# Reading a nanobody interface, swap by swap

Our target was a DinB family protein from the Terrabacteria group.

Its sequence: MFEFQADKQGHPEPPVAGDETATLLGSLERQRATFAWKCGGLDAASLQAKVGASSITLGGLLKHLALVEDNYFSGRLHGREPGPPWDTVDWEAEPDWEWHTAAEDSPEQLQMLWQDAVARSRSLVAEALAEGGLDQLARRTWPDGRAPSLRRILIDLIEEYARHVGHADLIRESVDGLTGEDPTDSPYPYEPPPSPGRA

The starting nanobody, numbered straight along the chain: EVQLVESGGGLVQPGGSLTLSCAASGFKSDANYMAWYRQAPGKKRELVAGVTYGGSTNYMDSVKGRFTISRDNAKNSVYLQMNSLRAEDTAVYYCAAWVFIGSHFFLDYWGQGTLVTVSS

Predicted complex (target, then binder):
């Protein structure tokens, strides 16, 4: 387990001068924490809100990023078959299934789905780090036969979160005016892993 | 359990023809893309031909006009018709399938390969 760095409000932050692993994991945790904050404390109608011509919703982002977490770490990195609910979907027929069905889930179900995926991802990343570190190759390959490293998967996921947190910023602002990069007085719906030697 | 089983490999003379077959089973949804790859000794695996569920195809330049990929969605099978074979086509040929999860992620599945040898 790496040690989290945090700001004054307890928001995760990568270490200023840490090693590569701590920096990548800290950056991913900050993205997860920011995303959780932007989606937190909302009723079903707010989670379904849209901005302009876009069909992206906060509820859709919760379900989509839960899928992305499982795809990157359970699927790509560890080579596992999809688990529930992903294993029941005909993805050829419904490539946007998670987006279209997010409104059918309660806010609690969406939060739990995403939080459970994050928890699985943390465990799977810890296993890979212990086995081969950041250079460990994924069990699944790209179409050209190459397998990405854990380092590459982490960077791709940080990029994925950064783009979608940007979407969440605009949607959340349209719902209740919340702005900013860090919570100031709102409780987190996200529980970070305990730091070694402090919990 | 997902399985891809290739057949049809063997020894053939230059200028000859061969048909490779791949039976896919165990998918919960149809594969979005199926393809044949090949790997000659000491070389990297390369895409030979691919076909989407809807029938759109792609080919590497050196096989265009000689190889034809097709799929039978009802039988869950993909085929590679290889005509005008050359010595440089000698390789292990692998069937592969991609099942898309969401709009941008995929799971890949591979067969064990079948050997094609082109020699006099």
């Amino acid at each position: 387990m790496f040690e989290f760095q945090a700001d004054k409000q307890g928001h995760p932050e990568p270490p200023v001068a840490g090693d590569e692993t701590a920096t990548l994991l800290g950056s991913l945790e900050r993205q997860r924490a920011t995303f959780a904050w932007k989606c937190g404390g909302l009723d079903a109608a707010s989670l379904q809100a849209k901005v302009g011509a876009s069909s992206i919703t906060l509820g859709g982002l919760l379900k989509h990023l839960a899928l992305v977490e499982d795809n990157y770490f359970s699927g790509r990195l560890h080579g596992r078959e999809p688990g529930p609910p992903w294993d029941t979907v005909d993805w050829e027929a419904e490539p946007d299934w998670e987006w279209h069905t997010a409104a059918e889930d309660s806010p609690e179900q969406l939060q739990m789905l995403w939080q459970d995926a994050v928890a699985r991802s943390r465990s799977l990343v810890a296993e890979a780090l212990a086995e081969g570190g950041l250079d460990q190759l994924a069990r699944r390959t790209w179409p050209d036969g190459r397998a990405p490293s854990l380092r590459r998967i982490l960077i791709d996921l940080i990029e994925e979160y950064a783009r979608h947190v940007g979407h969440a910023d605009l949607i959340r602002e349209s719902v209740d005016g919340l702005t900013g990069e860090d919570p100031t007085d709102s409780p987190y719906p996200y529980e970070p892993p305990p730091s070694p030697g402090r919990a | 359990e997902v399985q891809l089983v290739e057949s049809g490999g063997g020894l053939v003379q230059p200028g000859g023809s061969l048909t490779l077959s791949c039976a896919a089973s165990g998918f919960k949804s149809d594969a979005n893309y199926m393809a044949w790859y090949r790997q000659a000794p000491g070389k990297k695996r390369e895409l030979v031909a691919g076909v989407t569920y809807g029938g759109s195809t792609n080919y590497m330049d050196s096989v265009k006009g000689r190889f034809t990929i097709s799929r039978d969605n009802a039988k869950n099978s993909v085929y590679l018709q290889m005509n005008s074979l050359r010595a440089e086509d000698t390789a292990v040929y692998y069937c592969a399938a991609w099942v898309f999860i969401g709009s941008h992620f995929f799971l890949d599945y591979w067969g064990q390969g079948t050997l094609v040898t082109v020699s006099s």

Every structure and every change in binding that I describe came from a computational model, and none was measured.

## 1. Leu107Gln

Let's begin in the binder's CDR3 loop, where Leu107 rested against the target's Pro82 and Arg140. The swap was Leu107Gln.

Against the template, meaning the best design so far, predicted binding was weaker. The model could not place this variant reliably, so I can only infer that a polar amide was a poor partner for a proline ring and an arginine's hydrocarbon stem. Leucine stayed.

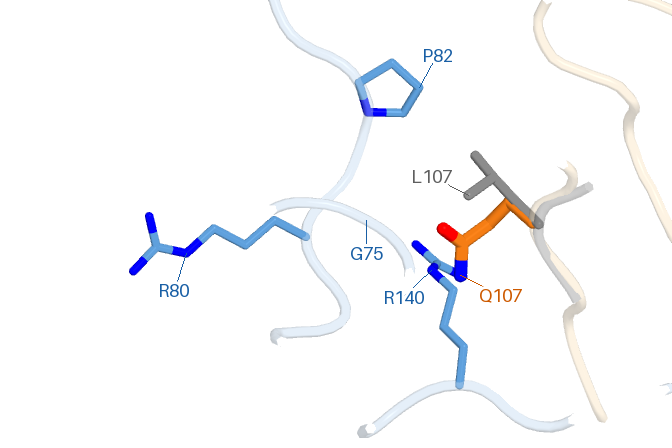
Leu107Gln laid onto the template's pose near target Pro82 and Arg140, with the old side chain gray, the new one orange and target residues blue. Only one of the repeated predictions is pictured each time, with dashes for its possible hydrogen bonds; the text follows the consensus of the predictions, so the two can differ.

## 2. Asp30Tyr

Over in CDR1, the swap was Asp30Tyr. The aspartate had sat close to the target's Glu92, another acid.

The verdict on this change: predicted to stabilize binding. Tyr30 lay against Glu92, while the binder's Tyr53 lost its contact there. Trading charge repulsion for a neutral packing surface probably helped, and this variant became the template.

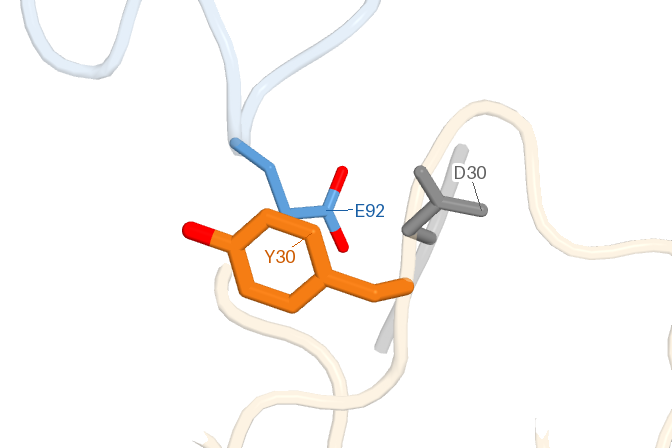
Asp30Tyr beside target Glu92.

## 3. Asp108Tyr and Tyr109Val

Next came a CDR3 pair, Asp108Tyr and Tyr109Val. Asp108 had touched the target's Arg140 and made hydrogen bonds with it and with Thr141's backbone. Tyr109 had leaned on target Glu81 and hydrogen-bonded to it.

In the model, this variant behaved as a severely compromised binder, with no trustworthy pose. Losing those polar contacts may have been costly, but we cannot divide the blame between the swaps. Neither was kept.

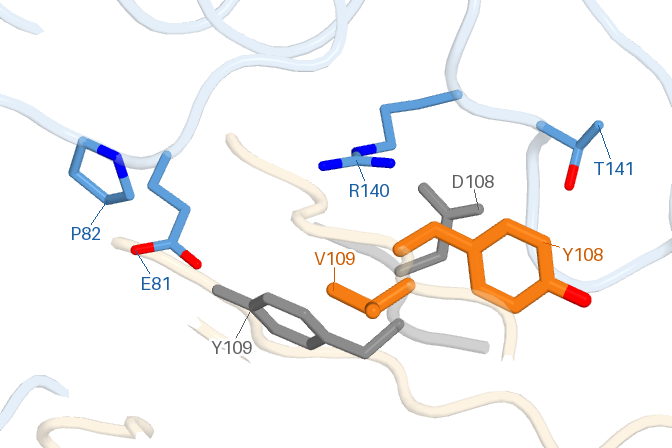
Asp108Tyr and Tyr109Val with target Glu81, Pro82, Arg140 and Thr141.

## 4. Tyr33Met

Tyr33Met put a flexible side chain in place of a CDR1 ring that had only grazed the target's Pro143.

Set against the template, it came out about equivalent in predicted binding. Met33 settled onto Pro143, and the binder's Phe100 gained contact with target Trp91 as its neighbor Ile101 lost it. Perhaps the rearrangements roughly canceled out. The template kept its tyrosine.

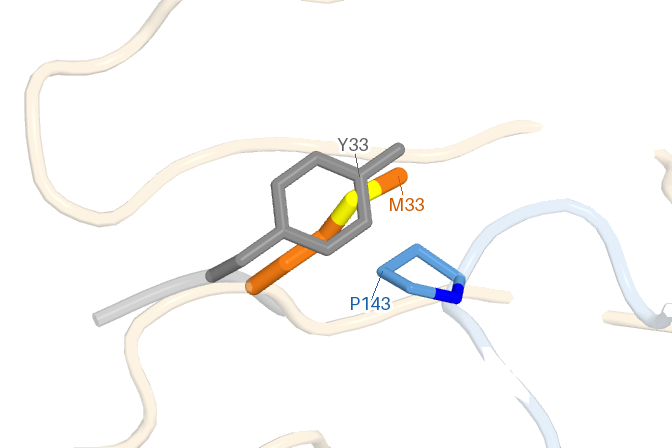
Tyr33Met next to target Pro143.

## 5. Trp98Ser and Phe106Leu

Trp98Ser and Phe106Leu removed two aromatic side chains from CDR3. Both had touched the target's Pro143, and Trp98 had also met Trp142 and hydrogen-bonded to the backbone of Thr141.

The computed verdict was strongly destabilizing for binding, and the pair was dropped. No dependable pose emerged. My suspicion is that little serine could not fill a tryptophan's space, although this variant did not separate the swaps.

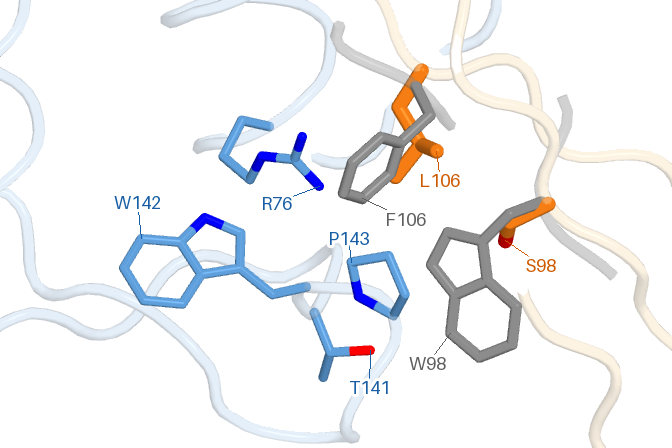
Trp98Ser and Phe106Leu among target Arg76, Thr141, Trp142 and Pro143.

## 6. Tyr30His and Asp108Gln

Here two loops changed at once. Tyr30His replaced the ring lying on target Glu92, and Asp108Gln neutralized the acid beside target Arg140 and Thr141.

This variant was modelled as a much poorer binder, and its placement was uncertain. Once again a large loss accompanied the removal of Asp108, hinting that the acid mattered, though histidine may have contributed. The template stood.

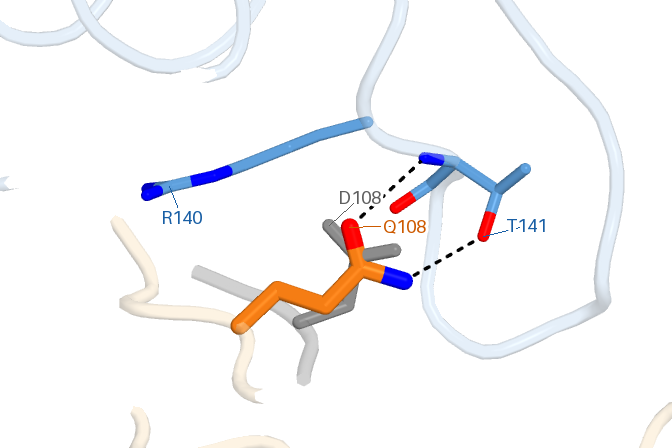
Asp108Gln near target Arg140 and Thr141.

## 7. His104Phe and Phe106Leu

This CDR3 variant combined His104Phe with Phe106Leu. His104 had no consistent partner on the target, while Phe106 lay against Pro143.

Compared with the template, predicted binding was stronger, and both swaps went forward. Phe104 reached Val68 on a target helix, and Leu106 just brushed Arg76. A hydrophobic ring at a previously idle position is a plausible explanation, but neither swap was tried alone. Notice, too, that Phe106Leu was tolerated here, which pointed toward Trp98Ser as the trouble in variant 5.

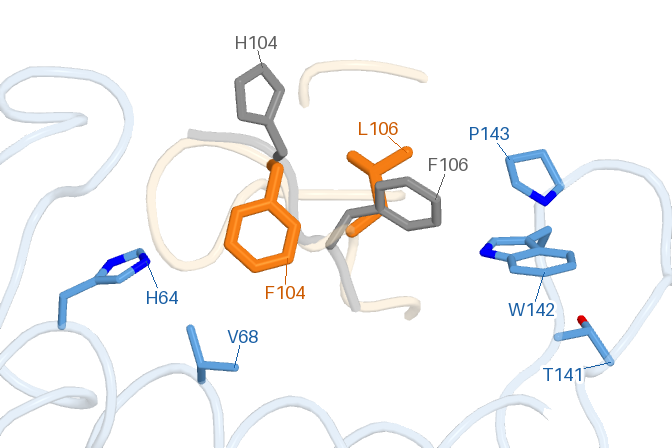
His104Phe and Phe106Leu with target His64, Val68, Trp142 and Pro143.

## 8. Ile101Lys

Ile101Lys brought a positive charge into CDR3. The isoleucine had nestled against the target's Pro82 and Trp91, with its backbone hydrogen-bonded to Asn71.

The prediction for this change: heavily destabilizing for binding. The pose shifted, and Lys101 formed salt bridges with target Asp96 and Glu98, while the binder's Lys28 and Phe105 gave up some packing. Salt bridges look attractive, but these apparently could not repay the loss of a hydrophobic anchor. Isoleucine was retained.

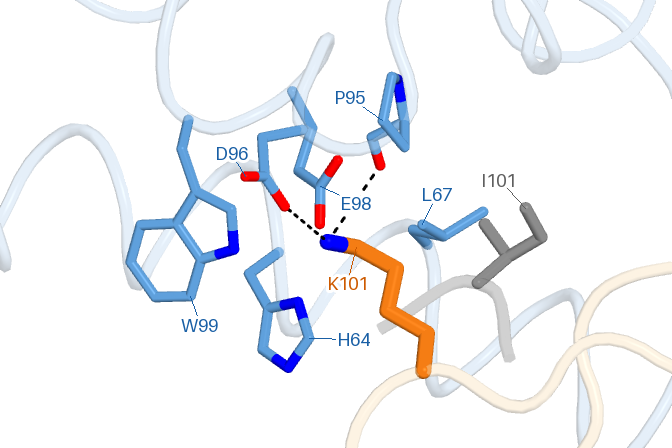
Ile101Lys, with the old binder laid onto the new pose, near target Leu67, Pro95, Asp96 and Glu98.

## 9. Leu106Glu and Tyr109Lys

Leu106Glu and Tyr109Lys each added a charge to CDR3. Leu106 had been in light contact with target Arg76, and Tyr109 had hydrogen-bonded to target Glu81.

The variant behaved, in the prediction, as a badly compromised binder and was set aside. On paper each new charge had an opposite one nearby, yet the model found no convincing pose. Possibly stripping water from those charges cost more than pairing them returned.

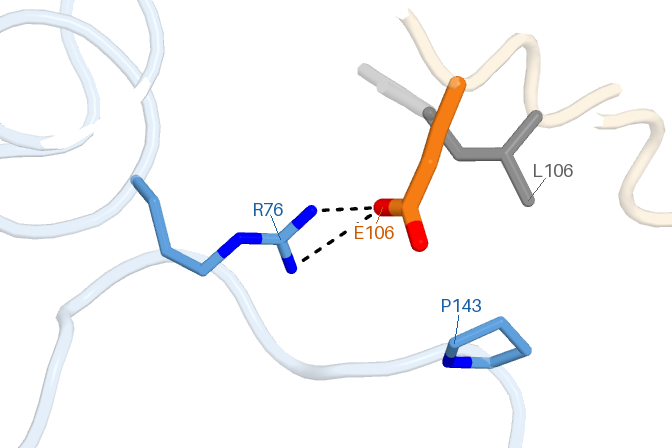
Leu106Glu with target Arg76 and Pro143.

## 10. Asp108Ser

With Asp108Ser, position 108 changed on its own. In this template the aspartate held the target's Arg140 through both a salt bridge and a backbone hydrogen bond.

Serine versus the template: far weaker predicted binding. The backbone bond survived, but the salt bridge vanished, as did a hydrogen bond from binder Tyr30 to target Glu92. The negative charge therefore seemed important, consistent with both earlier variants that removed it. Aspartate stayed.

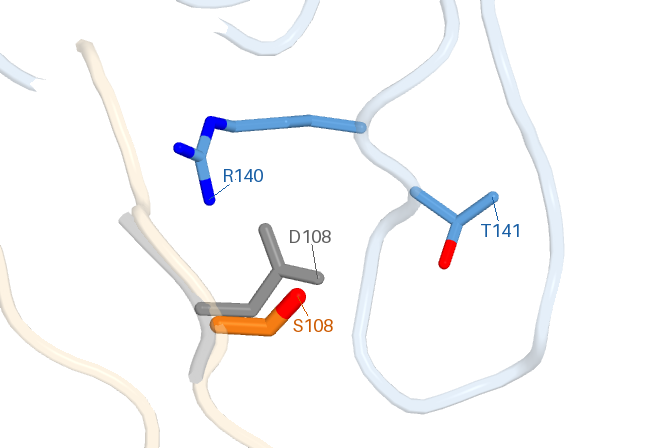
Asp108Ser beside target Arg140 and Thr141.

## 11. Ser29Pro

Back in CDR1, Ser29Pro replaced a serine that only skimmed the target's Asp90 and Glu92.

The model's verdict was sharply destabilizing for binding, so the swap was discarded. Pro29 actually made fuller contact with both acids, but the binder's neighboring Lys28 lost its packing against target Val89 and Asp90. Proline restricts the backbone, and it may have drawn that lysine out of position.

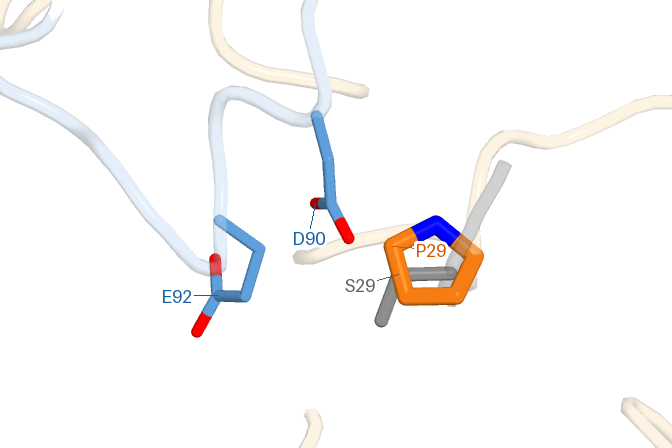
Ser29Pro facing target Asp90 and Glu92.

## 12. Lys28Gln

Lys28Gln changed that neighbor itself. The lysine had stretched along the target loop at Thr88, Val89 and Asp90, hydrogen-bonding to the backbone of Asp87.

This variant came through as a greatly impaired binder in the model, without a reliable pose. Glutamine can still donate hydrogen bonds, but it probably lacked the reach and positive charge that suited this acidic loop. Lysine remained.

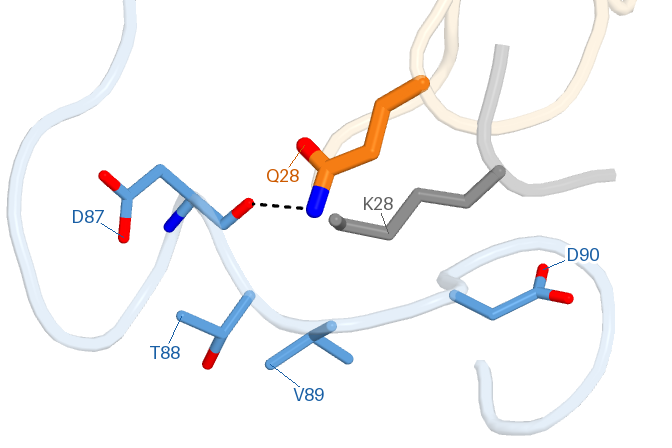
Lys28Gln along target Asp87, Thr88, Val89 and Asp90.

## 13. Ser29Asn and Leu107His

Ser29Asn arrived together with Leu107His. The serine had lightly touched target Asp90 and Glu92, and the leucine still sat on target Pro82 and Arg140.

Relative to the template, predicted binding was much weaker, and neither swap survived. With the pose unresolved, there were no new contacts to read. The result echoed the earlier polar replacement of Leu107, but asparagine could have shared responsibility.

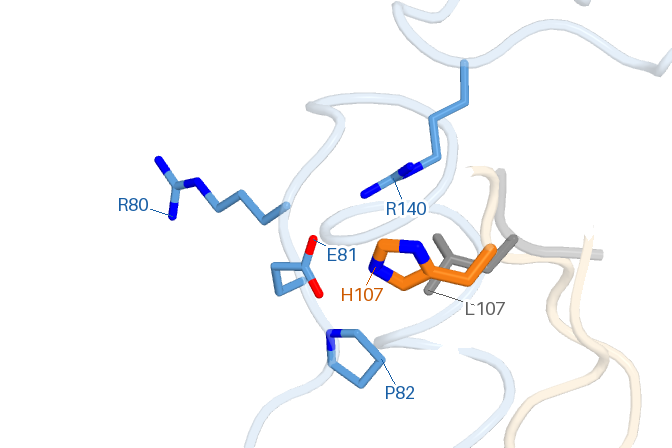
Leu107His laid onto the template's pose near target Glu81, Pro82 and Arg140.

## 14. Asn32Pro and Phe105Tyr

This variant paired Asn32Pro in CDR1 with Phe105Tyr in CDR3. Asn32 had scarcely reached target Glu92, while Phe105 lay across the target's helical residues Asn71, Gly75 and Arg76.

The computed verdict: stabilizing for binding, making this the new template. Pro32 pressed against Glu92, and the binder's Ser29 gained a hydrogen bond to target Asp90. Tyr105 kept the ring's contacts and added hydrogen bonds to Arg140 and the backbone of Arg76. A stiffer CDR1, the added bonds, or both could have accounted for the gain.

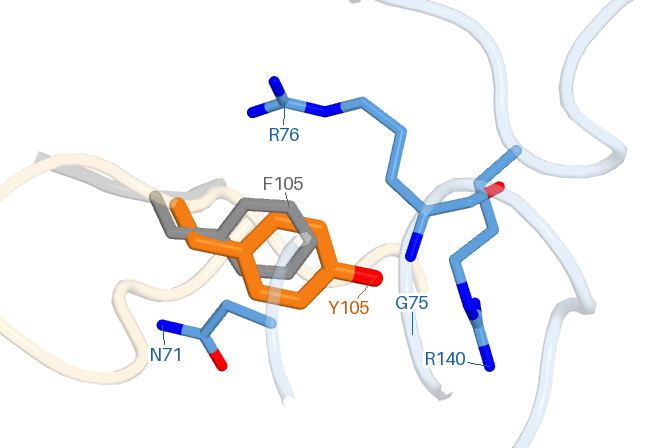
Phe105Tyr among target Asn71, Gly75, Arg76 and Arg140.

## 15. Tyr105Ala

Tyr105Ala cut that side chain back to a methyl group, removing the ring and hydroxyl from their place beside target Asn71, Gly75, Arg76 and Arg140.

The variant behaved as a compromised binder in the prediction. Ala105 touched target Pro143 and hydrogen-bonded through its backbone to Arg76, while the binder's Lys28 lost its bond to target Asp87. Alanine probably offered too little surface for this spot, and the template was unchanged.

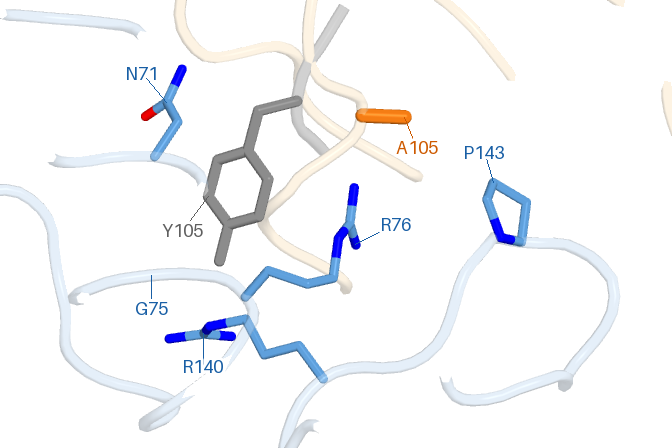
Tyr105Ala with target Asn71, Gly75, Arg76, Arg140 and Pro143.

## 16. Tyr105Leu

Tyr105Leu exchanged the same tyrosine, with its helix packing and its hydrogen bonds to target Arg76 and Arg140, for a branched aliphatic side chain.

Leucine versus the template: stronger predicted binding, and the swap was kept. Leu105 had the same partners as alanine, Pro143 and Arg76, so those contacts alone did not explain the difference. Its greater bulk may have filled the space better. The binder's framework also gained contacts, with Tyr37 hydrogen-bonding to the backbone of target Gly145 and Leu47 meeting Asp144. Tyrosine's hydroxyl was apparently dispensable.

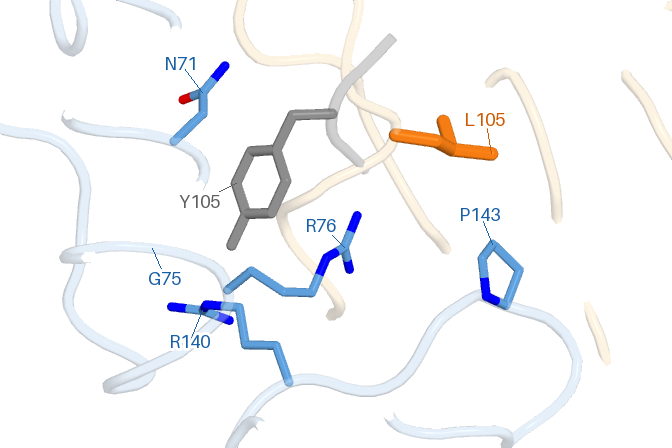
Tyr105Leu with target Asn71, Gly75, Arg76, Arg140 and Pro143.

## What the predictions favored

That last variant was the best overall, with a confidently modelled interface and far stronger predicted binding than the start. It carried Asp30Tyr, Asn32Pro, His104Phe, Phe105Leu and Phe106Leu.

Its sequence: EVQLVESGGGLVQPGGSLTLSCAASGFKSYAPYMAWYRQAPGKKRELVAGVTYGGSTNYMDSVKGRFTISRDNAKNSVYLQMNSLRAEDTAVYYCAAWVFIGSFLLLDYWGQGTLVTVSS

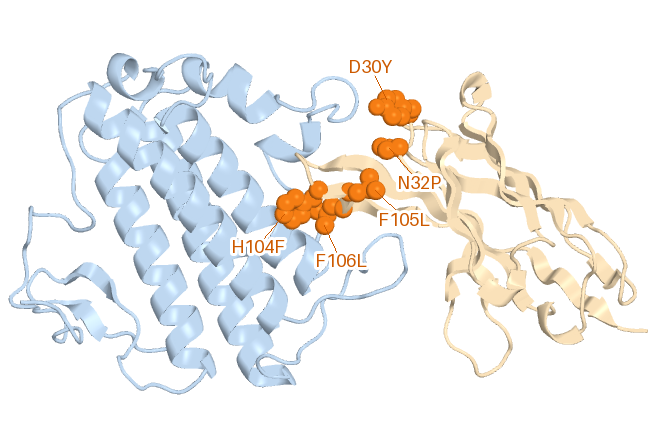
The whole final complex, with the target pale blue, the binder pale orange and side chains that differ from the start as orange spheres.

So what did this target want? Along its acidic loop, from Asp87 to Glu92, the predictions favored a long, positive lysine at binder position 28, a small serine at 29 and a neutral tyrosine at 30. Proline was accepted at 32, as part of a pair, and position 33 took tyrosine or methionine about equally.

In CDR3 they favored hydrophobic side chains: Trp98 and Leu105 against the target's Pro143, Ile101 against its Pro82 and Trp91, Leu107 against Pro82, and Phe104 and Leu106 along the helical surface around Asn71. The evidence for 98, 104 and 106 came only from paired swaps. Beside that packing, they favored an acid at binder position 108, facing target Arg140.

As for what to avoid, the predictions argued against charge at binder position 101, polar residues at 107, proline at 29, a tiny side chain at 105, and neutralizing Lys28 or Asp108. Both pairs that replaced Tyr109 also fared poorly. Above all, they favored keeping hydrophobic packing over trading it for a tempting new salt bridge.